# A minibinder against a Geoalkalibacter PBS lyase

The binder covers a largely helical surface of PBS lyase from Geoalkalibacter, where small alanines and exposed tyrosines lie among charged side chains. The design has 93 residues and meets the target through its second, third and fourth helices.

Target sequence, possibly one domain of the protein: MLEQRRKALSEALSDPEEGVRKAAAEALAALEPTLHLSMLVQGLQSPKRAERIRCLYALESVRSPRVLPSMLNCLTDTDADVRATAVQVIGTRGEPRALPELAKRLRDEVAAVRMYAAEALGGFRDARLVPHLASVLRDEDSGVVTAAVGSLGKIGSAAAEKYLLAMLRDRRPAVRAEAARALALLEWGDASDTL

Starting binder: MSEPERVVQRVIEVLERNAGDYAAKRMAERVQLLADASLEENGEITAQALATLVVMLRSFIDRHRLADPEDQRELKALHSALISLRAEAVKRQ

Here is the predicted structure of the unmutated complex.
Amino acid sequence: MLEQRRKALSEALSDPEEGVRKAAAEALAALEPTLHLSMLVQGLQSPKRAERIRCLYALESVRSPRVLPSMLNCLTDTDADVRATAVQVIGTRGEPRALPELAKRLRDEVAAVRMYAAEALGGFRDARLVPHLASVLRDEDSGVVTAAVGSLGKIGSAAAEKYLLAMLRDRRPAVRAEAARALALLEWGDASDTL
Amino acid sequence: MSEPERVVQRVIEVLERNAGDYAAKRMAERVQLLADASLEENGEITAQALATLVVMLRSFIDRHRLADPEDQRELKALHSALISLRAEAVKRQ
């Protein structure tokens, strides 16, 4: 099925209309990671950090049960850029099975990785992550703290209210501003509590 | 500087002009990292890197609107240019 699709799109590269040729060229580029899935998965273990990064990005859109398990090892890669890329890609894919391993990256030694982890967790919009995100509100890096505050707002759970109220007293103006914005996004607990 | 490098640099500049938009800021960082990785490994932005950039930018364009309509139009034109550059790179291989 994929090979028939690839062949048909390749023939469309010769269509008389430029718009058709461009659409076919884009479709072929989008199909390429699925056609080369085994090579990309293998590339996640390349000794070259640059190849590991490229393969992570190329696999982001690939819908295969092999992809997530192969990416999870990149979350503990020796290279911080590879770890940060893995956090971003796995976060964008949004598969709940990744949550335990993503949450561990909130304690990464590199601030950028912690920041991307806090950001990625907010995208899942899962109230069970509130305690995990709250645990990094005392991080030394302001980017990590603002990402965690923003993610608590994105999740929108009333459980975050006490943490965000405390962040209105943070010494850093950017953190206080983000806390104010996040508080505006929270639910009022269970709305029925006050009716 | 090669034509792929010039087009990628321009993509980054457009996205960075819009870095007040969080999504644009993150996309600029992703594009920069992928391009740098390709250059470090291969001395060029490869057909494979171009394919990845094409897909990344399509996803961004489909989900986001830059505040400046001229920047939005330029980004779409640059995306189209990357499609053509990737097709040319494949033919040379």

All structures and binding outcomes here come from prediction, and none from experiment. Each variant is made from, and compared with, the best design so far, called the incumbent. Substitutions are always in the binder.

Variant 1. R to Y at position 58, in helix 3, replaces a salt bridge to target E26. Predicted binding is about the same. The tyrosine lies against target A30 while nearby contacts rearrange, so either the bridge is worth little or the new packing offsets its loss.

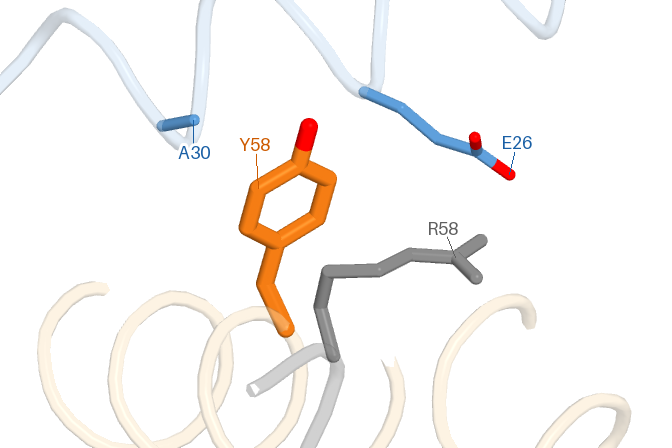
R to Y at position 58 beside target E26 and A30, with the old side chain gray, the new one orange and target residues blue. In every panel, a dashed line is a polar contact in that particular model; the text follows the consensus of the predictions, so the two can differ.

Variant 2. E to Q at position 41, in helix 2, neutralizes a glutamate that rests on target K48, A50 and E51, close to E51's like charge. Predicted affinity decreases sharply. The glutamine only grazes K48, and the binder shifts, breaking its R26 and E29 links to target E119 and Y116. The charge may help position this design despite the nearby acid.

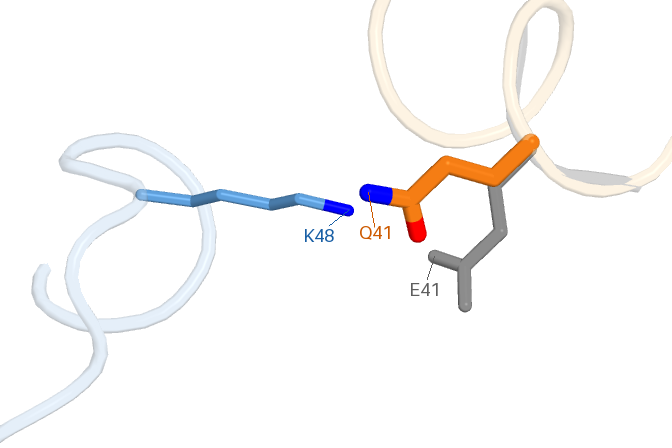
E to Q at position 41 near target K48, with the old binder laid onto the new pose.

Variant 3. Y to L at position 22 comes with R to P at position 26, both in helix 2. The tyrosine hydrogen-bonds to target E119, while the arginine forms a salt bridge with E119 and leans on target Y116. The variant is predicted to bind worse. Neither new residue keeps a stable contact, and proline may also disturb the helix, but the two effects cannot be separated.

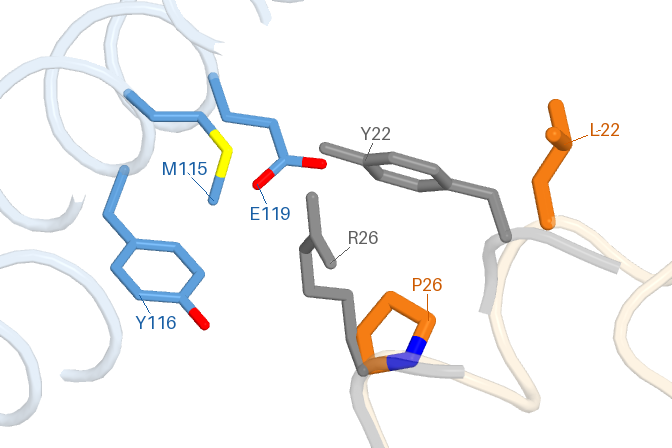
Y to L at position 22 and R to P at position 26, with target M115, Y116 and E119.

Variant 4. L to R at position 34, in helix 2, replaces a leucine nestled against target R54 and Y57. The calculation strongly disfavors it and finds no reliable placement for the binder. A charged group probably suits this greasy contact badly, especially beside another arginine.

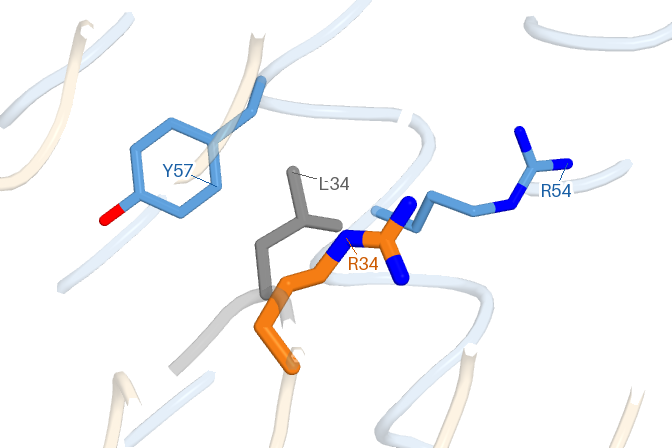
L to R at position 34, with target R54 and Y57.

Variant 5. A to S at position 37 alters a helix 2 contact with target A50, and E to R at position 41 reverses the charge beside target K48 and E51. This is a much poorer predicted binder. No convincing complex emerges, so there are no new contacts to interpret, and the pairing obscures each substitution's share.

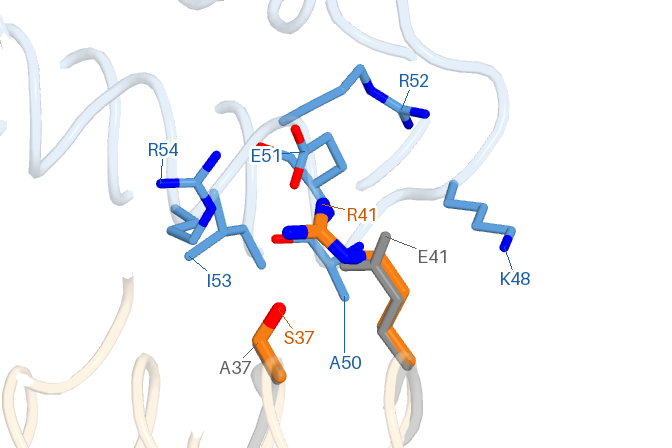
A to S at position 37 and E to R at position 41, laid onto the earlier design's pose, with target K48 and A50 through R54.

Variant 6. E to R at position 41 now appears alone, replacing the glutamate on target K48, A50 and E51. It is predicted to bind far worse, again without a dependable pose. The reversal therefore suffices without the serine. Arginine could in principle pair with E51, but the surrounding target K48, R49 and R54 may repel it.

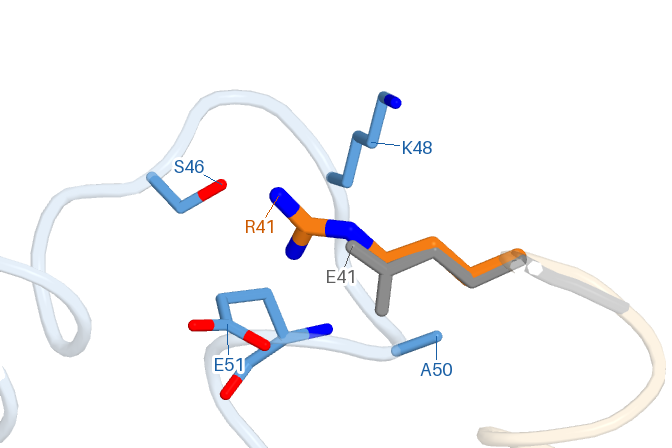
E to R at position 41, laid onto the earlier design's pose, with target S46, K48, A50 and E51.

Variant 7. L to Q at position 34 changes the contact with target R54 and Y57, while I to L at position 83, in helix 4, changes one with target A25 and E26. Predicted affinity decreases steeply. L83 keeps the same partners. Q34 stays on R54 and hydrogen-bonds to the target A50 backbone, but leaves Y57, and the binder shifts as in variant 2. Position 34 is the likelier cause, though it is not isolated.

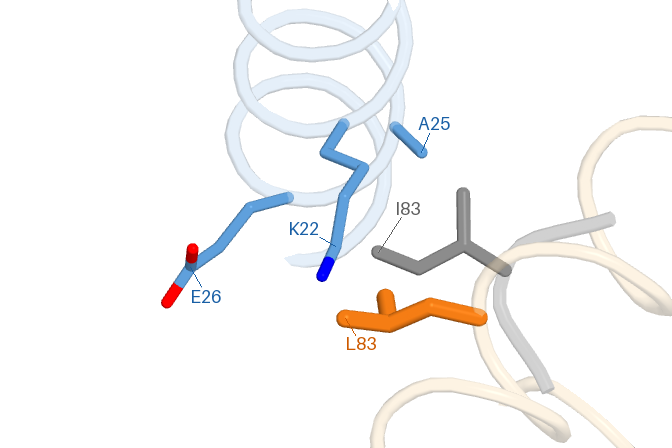
I to L at position 83, with target K22, A25 and E26.

Variant 8. R to V at position 58 puts a short side chain in place of the salt bridge to target E26. Predicted affinity is essentially unchanged. Valine makes no lasting contact with the target, which, together with variant 1, suggests that this bridge is dispensable.

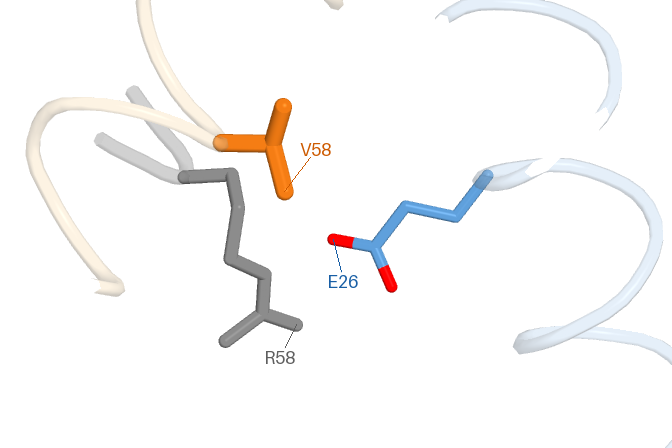
R to V at position 58, with target E26.

Variant 9. L to Q at position 34, the site against target R54 and Y57, is paired with R to N at position 86. That helix 4 arginine lies on target A29 and forms a salt bridge with target E32. The pair is expected to hurt binding greatly. N86 hardly reaches A29, while Q34 and the shifted pose repeat the pattern of variant 7. The shared glutamine is the natural suspect, although the lost bridge may contribute.

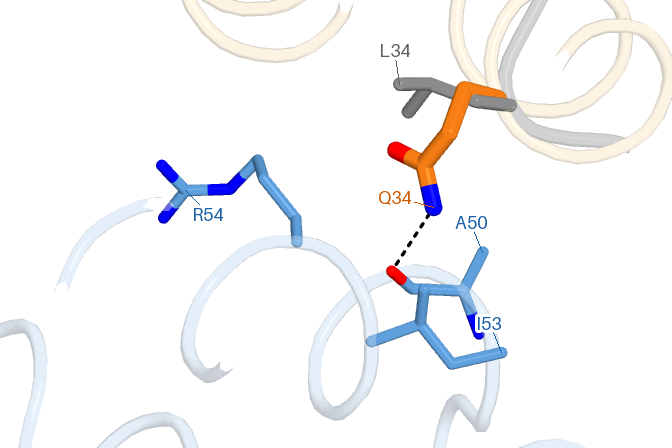
L to Q at position 34, with target A50, I53 and R54 and the old binder laid onto the new pose.

Variant 10. L to R at position 33, in helix 2, replaces a leucine on target I53. A to V at position 49, in helix 3, enlarges a residue that only brushes target R54. The variant is predicted to bind better, and both substitutions enter the incumbent. R33 keeps the I53 contact and hydrogen-bonds to target Y57, Q88 and Y116, while V49 settles against R54. Arginine's long stem can plausibly stand in for leucine as its tip reaches polar groups, but either substitution could supply the gain.

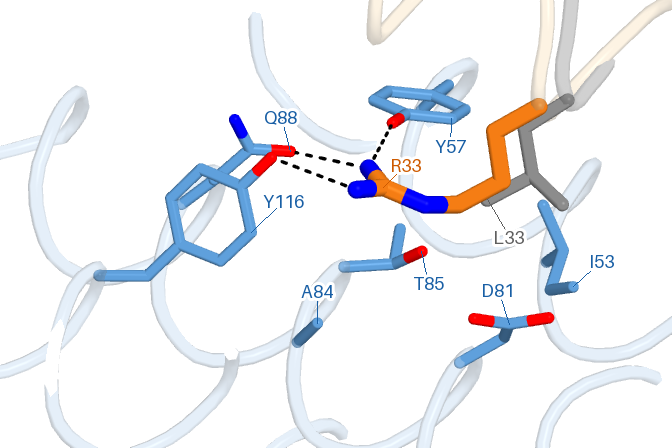
L to R at position 33, with target I53, Y57, Q88, Y116 and neighboring residues.

Variant 11. K to L at position 91 changes a helix 4 residue with no consistent target contact. The calculation shows no clear preference. Leucine reaches target L13, but other contacts come and go, including a lost hydrogen bond from binder S84 to target K22. A hydrophobic touch at this edge seems to add little overall.

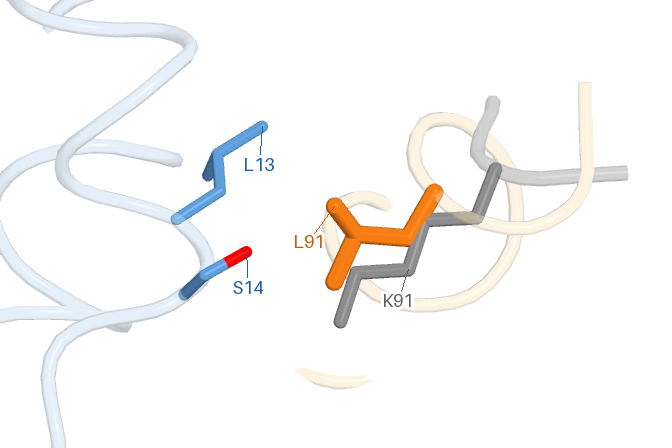
K to L at position 91, with target L13 and S14.

Variant 12. R to A at position 30, in helix 2, trims an arginine that lies on target Y57 and forms a salt bridge with target E60. Predicted binding holds level. Alanine still touches Y57, so the bridge appears unnecessary, perhaps because water competes well for these charges.

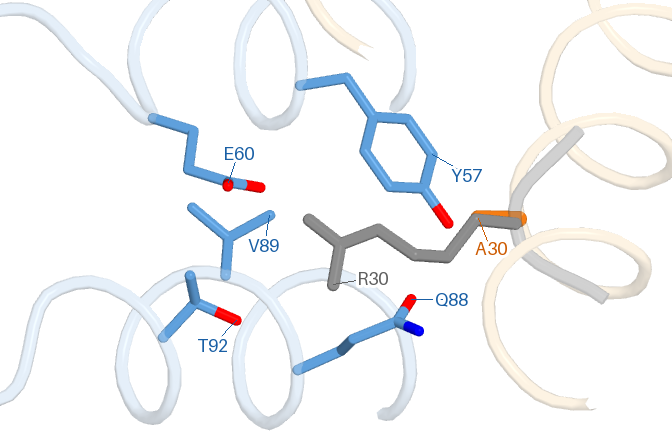
R to A at position 30, with target Y57, E60, Q88, V89 and T92.

Variant 13. E to Q at position 41 returns in the current incumbent, where the glutamate forms a salt bridge with target K48. Predicted affinity stays about where it was. Glutamine rests on target K48 and A50. The contrast with variant 2 suggests that R33 and V49 secure the pose well enough to make this charge optional.

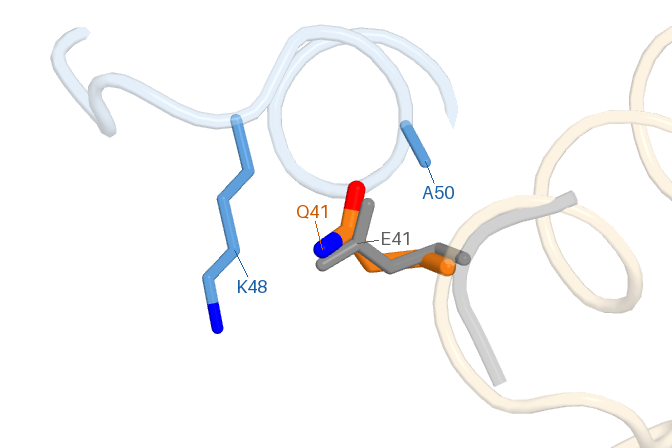
E to Q at position 41, with target K48 and A50.

Variant 14. R to M at position 30 and L to D at position 34 replace two residues on target Y57, which also contact target E60 and R54, respectively. The result is a far poorer predicted binder. It adopts a different pose, with M30 on target D81 and D34 paired with target R49. Since position 30 tolerates alanine, a charge at position 34 is the more probable culprit, though neither substitution is tested alone.

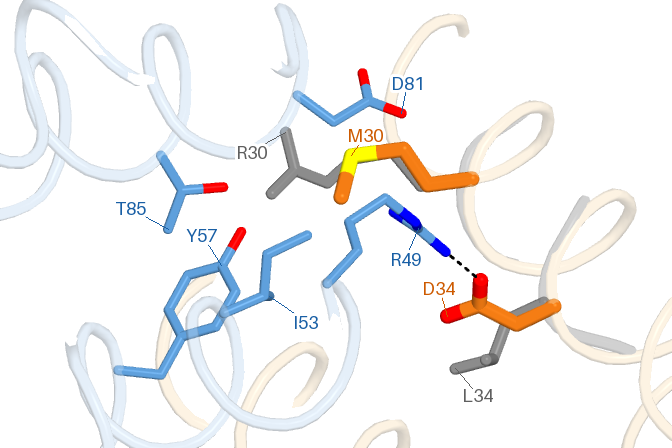
R to M at position 30 and L to D at position 34, with target R49, I53, Y57, D81 and T85 and the old binder laid onto the new pose.

Variant 15. R to Y at position 86 replaces the arginine that touches target A29 and pairs with target E32. Predicted affinity increases, and this variant becomes the incumbent. The tyrosine spreads across target A25, L28, A29 and E32, and hydrogen-bonds to E32. Its ring probably covers this shallow nonpolar patch better while preserving a polar link. Elsewhere, binder E41 moves from target K48 toward E51.

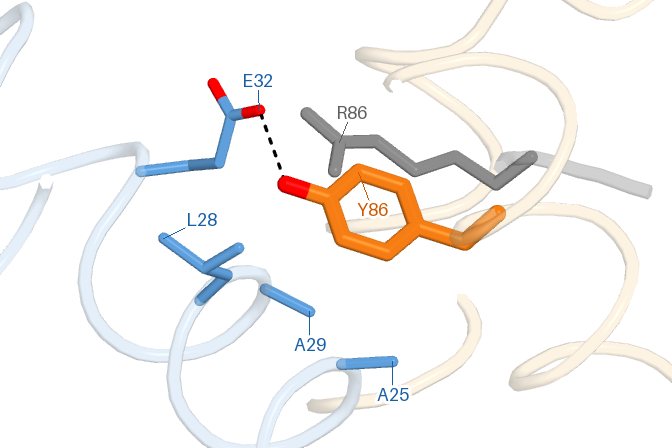
R to Y at position 86, with target A25, L28, A29 and E32.

Variant 16. L to V at position 34 shortens the side chain against target R54 and Y57. The variant is a comparable predicted binder. Valine gives up R54 but retains Y57. Set beside the arginine, glutamine and aspartate variants, this suggests that nonpolar contact with Y57 matters more than length.

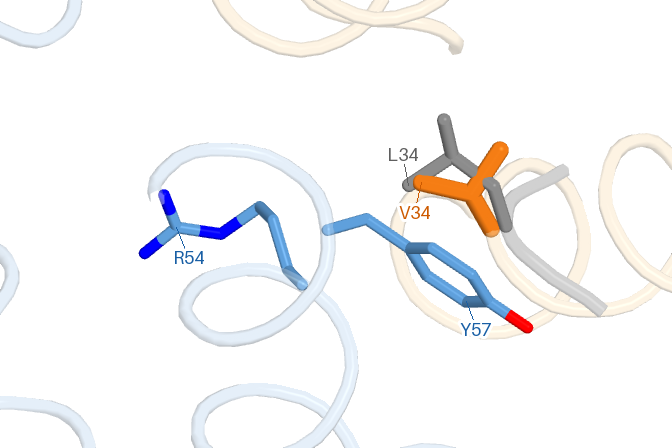
L to V at position 34, with target R54 and Y57.

Variant 17. R to A at position 30, now alongside binder Y86, again replaces the arginine on target Y57 and E60. Predicted affinity shows no real change. Alanine stays on Y57, and binder R26 picks up contacts with target Q88 and M115. The E60 bridge looks expendable in this background too.

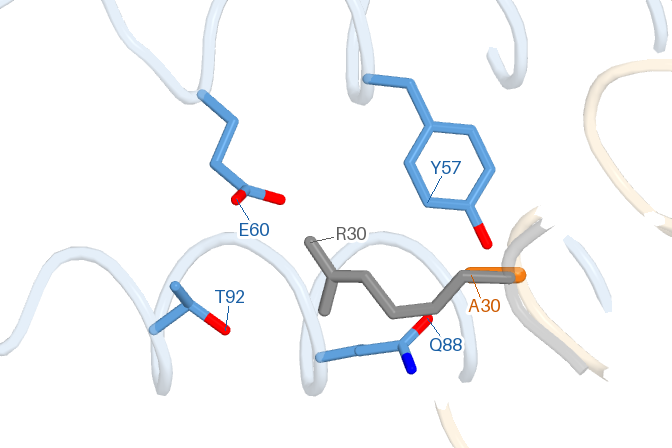
R to A at position 30, with target Y57, E60, Q88 and T92.

Variant 18. R to I at position 30, beside target Y57 and E60, accompanies R to A at position 33. R33 lies on target I53 and Y57 and hydrogen-bonds to target Y57, Q88 and Y116. The combination is disfavored by the calculation. I30 keeps Y57, but A33 merely skims target A50, and the binder shifts, losing its R26 and E29 links to target E119 and Y116. Given the tolerance for alanine at position 30, losing R33 is the likelier explanation, though isoleucine may contribute.

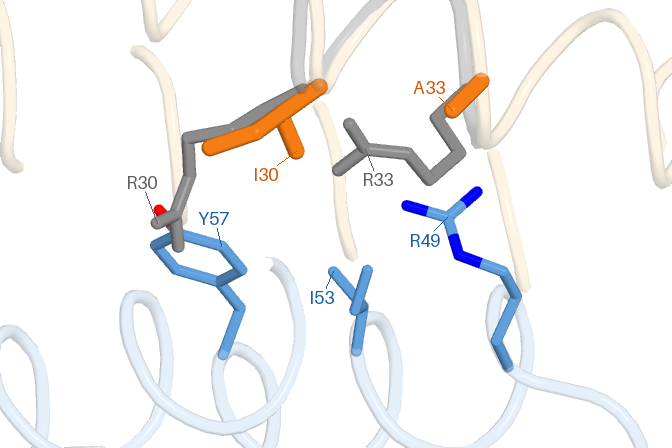
R to I at position 30 and R to A at position 33, with target R49, I53 and Y57 and the old binder laid onto the new pose.

The best design is variant 15, which carries R33, V49 and Y86. It is predicted to bind far better than the starting design, with a confidently modelled interface.

Final binder: MSEPERVVQRVIEVLERNAGDYAAKRMAERVQRLADASLEENGEITAQVLATLVVMLRSFIDRHRLADPEDQRELKALHSALISLYAEAVKRQ

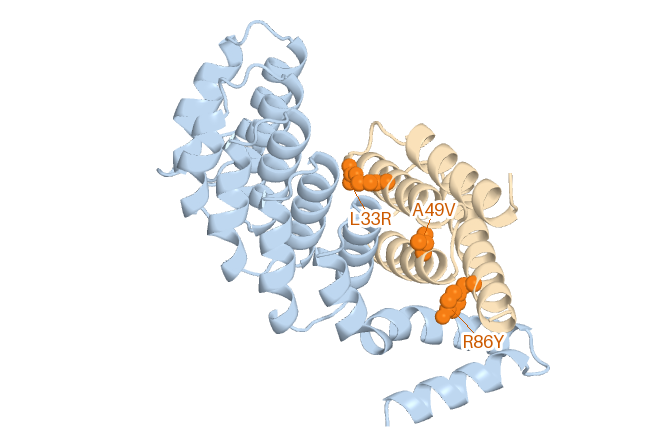
The final complex, with the target pale blue, the binder pale orange and side chains that differ from the start as orange spheres.

The predictions favor a binder anchored around target I53, R54 and Y57. Binder position 34 suits a nonpolar residue, leucine or valine. Position 33 suits arginine, reaching target Y57, Q88 and Y116, together with valine at position 49 against target R54, although their separate contributions remain unresolved. At position 86, tyrosine is favored for covering the patch from target A25 to E32. Binder R26 and E29 are worth keeping, since their links to target E119 and Y116 vanish in several poorer predicted binders.

Binder positions 30, 58 and 91 leave more freedom, and the salt bridges to target E60 and E26 each appear optional. The calculations argue against polar or charged residues at position 34, arginine at position 41, and the pairing of L22 with P26. Glutamate is the safer choice at position 41, where glutamine is tolerated only with R33 and V49 in place.